Nanobody variants against Escherichia coli regulatory protein AriR

Target, AriR: MLEDTTIHNAITDKALSSYFRSSGNLLEEESAVLGQAVTNLMLSGDNVNNKNIILSLIHSLETTNDILKADVIRKTLEIVLRYTADDM

Starting nanobody, numbered sequentially along the chain: QWQLVESGGGLVQAGGSLRLSCTASGFTSSPFLVGWYRQTAGNEREWVAFIIRGGTILYADSVKGRFTISRDNAKNTVYLQMNSLKPEDTAVYYCAAFVDSDDSLDPYWGQGTPVTVSS

Predicted starting complex, target first:
């Protein structure tokens, strides 16, 4: 697993990265889910932008059979959606 | 070229209902995520409701039980049925589609359809 600093530096949306970094332990499970999605993107050589993060989270959400894990993935997805607004 | 066209916005009294539509054109396949954001004056856009390609639906807590999102894939159209409307629902509603069939880094946005809920 990549280091937290490496994961946060890879995320192109700095507001998203700052939100998770500043949450401390409040979003521990959601941060782990985000970190795994970012790690998978980095290993695949894909851009670590919000669109690719969302797609990765959706794949995880629709392949898990664990209701509790699905809830964490859904909450993580909702946070990314909050930061995925057109900045125009 | 991808285009999203919203319709159905307008002025309605509190407690009333509206149905928003978002029709997509120029798409060769369905988006992996499609739905609605809204924006009030002076605030950031907030997500409202989304449908994932596989059928999972997401609602923001503020609209659960009052809004229903649905889609007609044959018409490339997504609907947002808004019931029990409150003045707090006043916003410009934007359709957004996330696609995996091109190199775009951002979702596609519609032009927005204004909704005003009077007290």

All structures and binding effects here are computed estimates that only experiments could confirm.

Step 1. The pair T56→L and V99→D, compared with the starting design, is predicted to reduce affinity greatly. Beforehand, binder T56 in CDR2 grazes target L61 and E62, and the backbone of binder V99 in CDR3 hydrogen-bonds to target K51. The variant cannot be placed reliably on the target, so there are no new contacts to explain the loss. The starting design remains the incumbent, the best design so far.

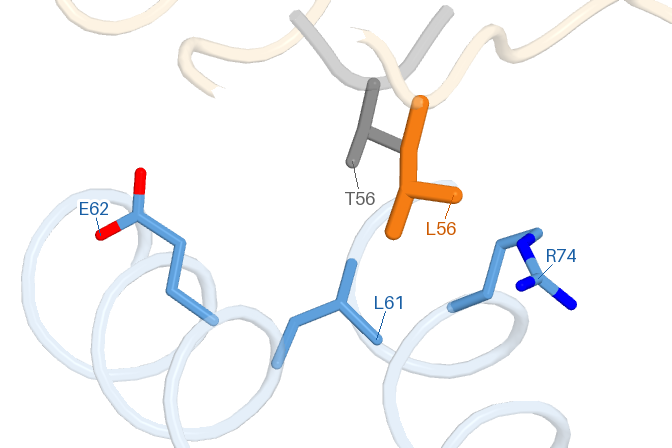
T56→L, with the old side chain gray, the new one orange, and target L61, E62 and R74 blue. Each close-up shows one of several predicted models, with close polar atoms joined by dashes; the description keeps to bonds found in a majority of the models.

Step 2. Benchmarked against the incumbent, the variant with Y59→H and L105→F ranks lower for predicted binding. Binder position 59 has no lasting target contact in either form. In CDR3, the larger F105 rests against target N47 and N49, which leucine only brushed. Elsewhere, binder L33, Y37 and R45 lose their packing against target I58, L81 and A85, respectively. These losses along the helices may outweigh the gains.

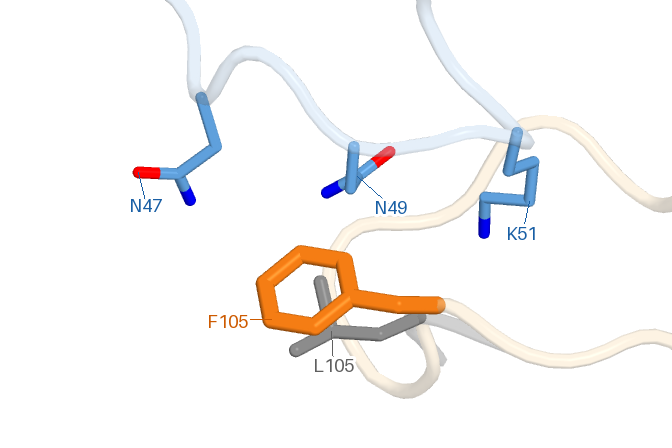
L105→F beside target N47, N49 and K51.

Step 3. Here is what V99→D and S104→N do to this binder: they lower its computed affinity. Both positions keep their hydrogen bonds to target K51, which use the binder's backbone. However, binder D102 loses its salt bridge to that lysine, and binder F98 and R45 come away from target L81 and A85. An extra acid near a lysine thus need not improve charge pairing.

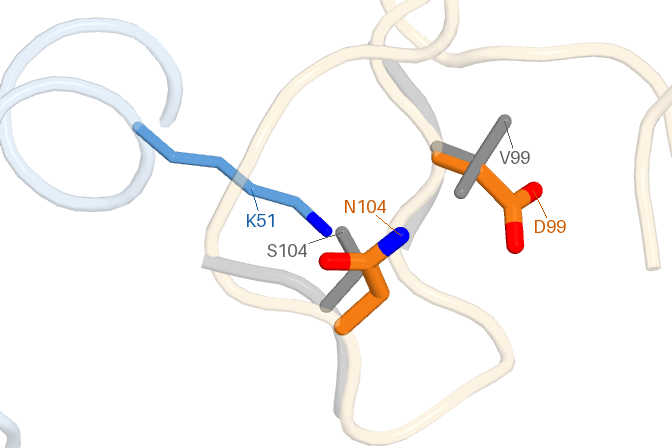
V99→D and S104→N with target K51.

Step 4. The predicted consequence of T56→I with V99→D is weakened binding. Binder I56 settles against target L61, a natural hydrophobic partner, and binder D99 keeps the backbone bond to target K51. The framework contacts shift, with binder W47 gaining packing against target R82 and binder Y37 losing it against target L81. V99→D is a suspect, having featured in earlier losses, but has not been tested alone.

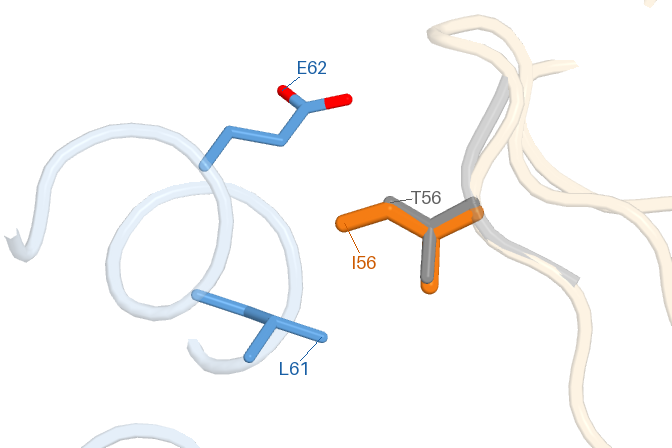
T56→I beside target L61 and E62.

Step 5. Given G54→R and T56→L, binding is expected to be diminished, though with some doubt. Binder L56 gains packing against target L61, while R54 lies against target E62 without forming a salt bridge. Glycine's backbone hydrogen bond to that glutamate disappears, as does the salt bridge between binder D102 and target K51. The added packing may not repay these polar losses.

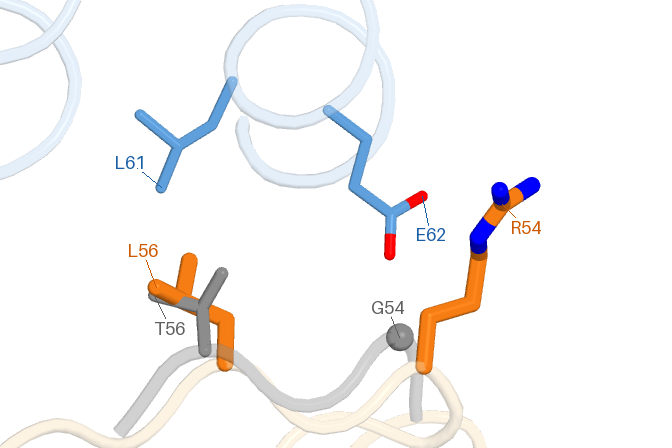
G54→R and T56→L with target L61 and E62.

Step 6. The pair I57→T and L105→P, compared with the incumbent, is predicted to enhance affinity. Binder position 57 makes no steady contact before or after. Binder P105 sits against target N49, which leucine only skimmed, and binder D102 adds a backbone hydrogen bond to target K51. Proline restricts the backbone and may hold CDR3 in a useful shape, although its effect cannot be separated from that of T57. Both replacements carry forward.

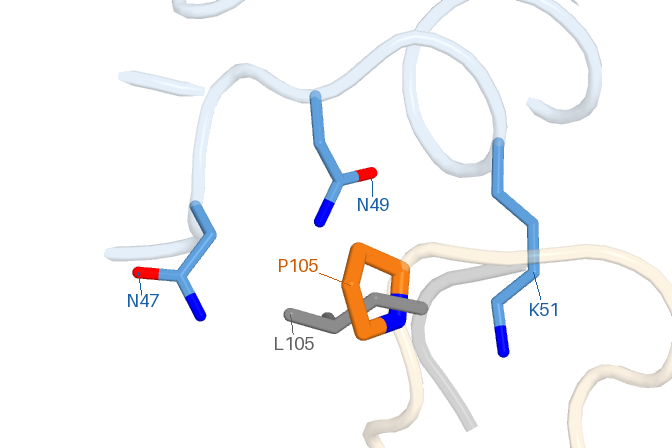
L105→P beside target N47, N49 and K51.

Step 7. Benchmarked against the new incumbent, the variant with F32→V and V99→D ranks about equally for predicted binding. In CDR1, binder F32 spans target K51, I54, L55 and I58, whereas the smaller valine reaches only L55 and I58. Binder D99 retains the backbone bond to target K51. New contacts from binder I52 and G54 to target E62 may offset the lost ring. The incumbent stays.

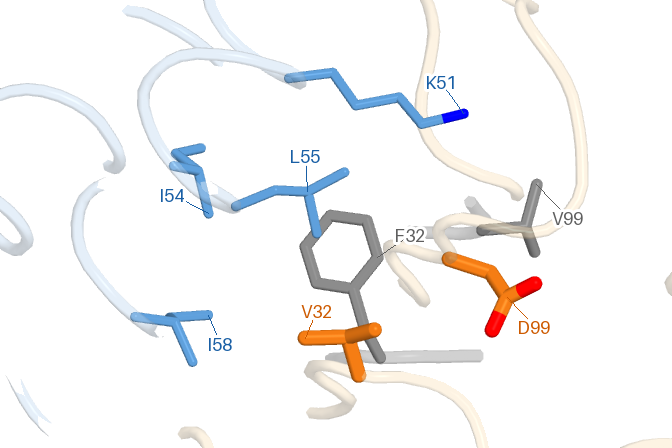
F32→V and V99→D with target K51, I54, L55 and I58.

Step 8. Here is what V99→D and S104→Y do: they lower the modelled affinity. Both backbone bonds to target K51 survive. Binder P105 loses its packing against target N49, while binder Y94 and D100 gain contact with target M88 and L55. These exchanges do not clearly explain the decline, since the same proline contact also vanishes in step 7.

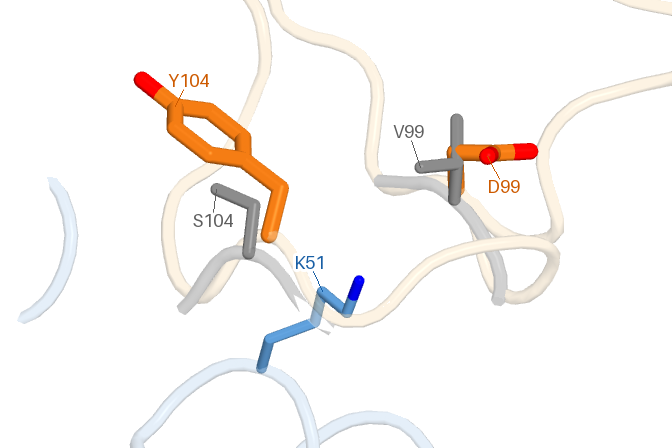
V99→D and S104→Y with target K51.

Step 9. The predicted consequence of I52→A with S104→Y is slightly strengthened binding. Binder A52 largely gives up isoleucine's contact with target I58, and binder Y104 keeps the backbone bond to target K51. Binder T56 now packs against target L61 and E62 and hydrogen-bonds to the latter. A smaller residue at 52 may let CDR2 settle closer, though neither replacement is isolated. Both enter the incumbent.

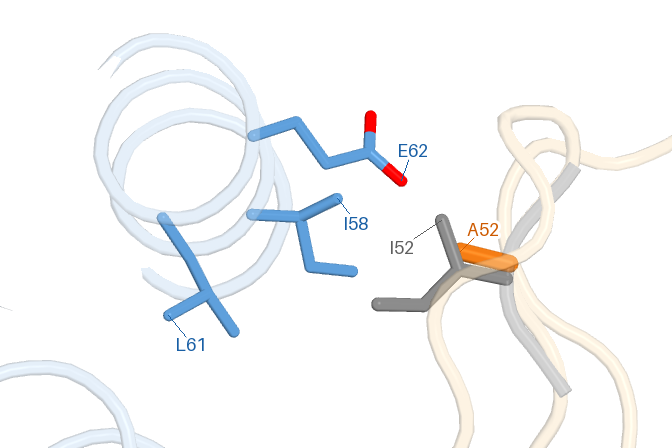
I52→A beside target I58, L61 and E62.

Step 10. Given F98→R and P107→G, binding is expected to be greatly diminished. In the incumbent, binder F98 lies against target K51, I54, L81 and T84, and binder P107 also meets T84. The variant has no dependable bound arrangement. Plausibly, arginine puts a charge on a largely nonpolar patch while glycine loosens CDR3, and either could be costly.

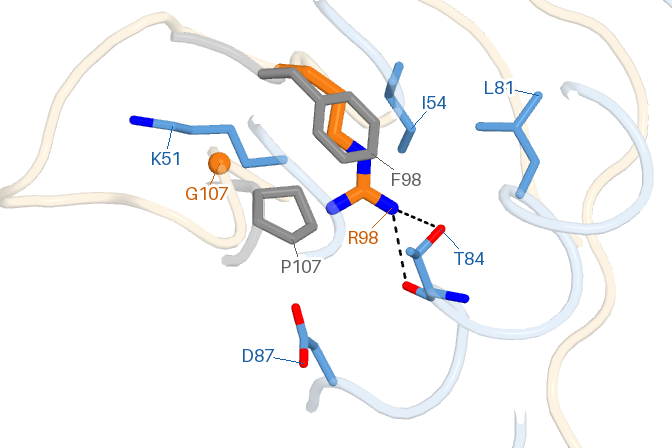
F98→R and P107→G with target K51, I54, L81, T84 and D87.

Step 11. The pair L33→M and G54→H, compared with the incumbent, is predicted to reduce affinity. Binder residue 33 moves from target I58 to L55, and binder H54, like the glycine before it, hardly reaches target E62. Binder F32 loses its packing against target K51, I54 and L55. Methionine may displace this neighbouring ring, at a cost that new packing by binder F50 and A52 does not cover.

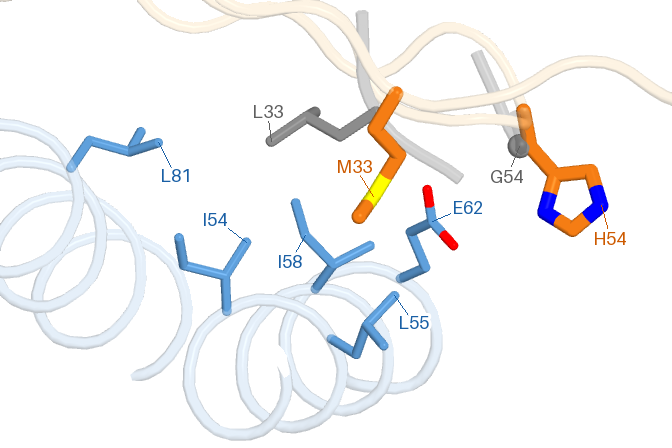
L33→M and G54→H with target I54, L55, I58, E62 and L81.

Step 12. Benchmarked against the incumbent, the variant with G54→R and P105→A ranks about equally for computed binding. Binder R54 rests against target E62, again without a salt bridge, and binder A105 keeps the contact with target N49, which therefore does not require proline. Target I58 loses binder F32 and L33 but gains A52. Neither replacement is kept.

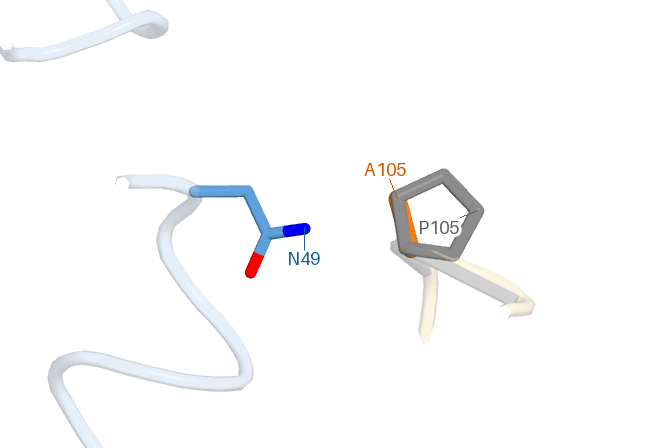
P105→A beside target N49.

Step 13. Here is what G55→K and V99→E do: they leave predicted affinity about unchanged. Despite its complementary charge, binder K55 only grazes target E62, as glycine did. Binder E99 preserves the backbone bond to target K51. Neither new charge finds a salt bridge, which may explain the lack of benefit, and the incumbent stands.

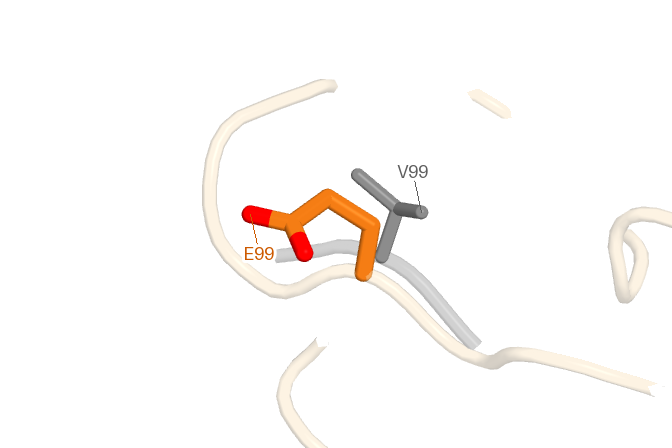
V99→E, with no target residue near enough to be drawn.

Step 14. The predicted consequence of T56→I with D106→G is slightly strengthened binding. Binder I56 gives up threonine's hydrogen bond to target E62 but still packs against L61 and E62. Binder D106 sat against the like-charged target D87, so glycine removes a probable repulsion. Binder P105 gains a backbone-to-backbone hydrogen bond with target K51, and binder Y37 gains packing against target L81. Since T56→I accompanies a loss in step 4, charge relief is a tempting but unproven explanation. Both replacements are kept.

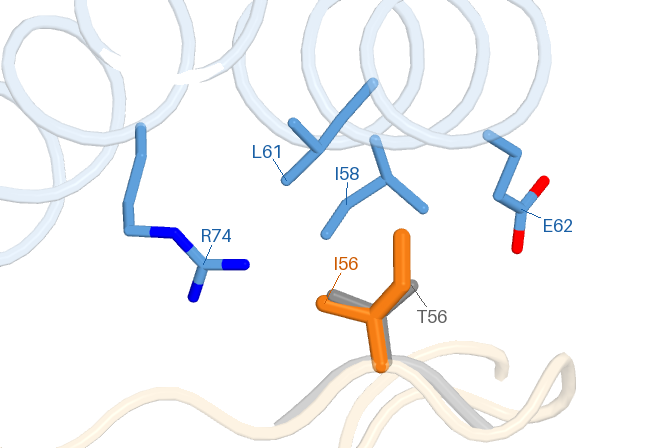
T56→I beside target I58, L61, E62 and R74.

The best design of the series comes from step 14 and carries I52→A, T56→I, I57→T, S104→Y, L105→P and D106→G. It ranks far above the start for predicted binding, and its interface is modelled with confidence.

Final sequence: QWQLVESGGGLVQAGGSLRLSCTASGFTSSPFLVGWYRQTAGNEREWVAFIARGGITLYADSVKGRFTISRDNAKNTVYLQMNSLKPEDTAVYYCAAFVDSDDYPGPYWGQGTPVTVSS

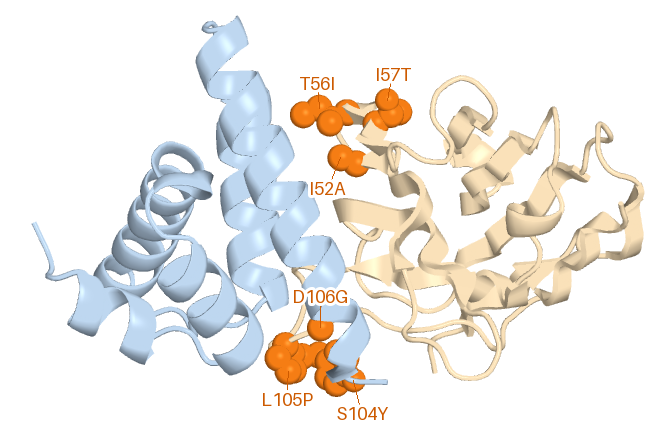
The final complex, with the target pale blue, the binder pale orange, and side chains that differ from the start as orange spheres.

Against AriR, the predictions favor hydrophobic and aromatic side chains laid across the target's helices. Binder F32 and L33 cover target I54, L55 and I58, while binder Y37, W47, F50 and F98 gather around target L81. Binder P107 and W109 extend this surface to target T84, A85 and M88. In CDR2, the favored combination has a small residue at 52, isoleucine at 56 against target L61 and E62, and T57 and L58 beside target R74.

Target K51 is the polar anchor, held by a salt bridge from binder D102 and by the backbone at binder positions 99, 102, 104 and 105. The predictions favor a compact side chain at 105 and, more tentatively, no acid at 106. They argue most clearly against replacing F98 and P107 together with a charged and a flexible residue. Acids at binder position 99 and bulky residues at 54 are also best avoided, as no variant carrying one improves predicted binding.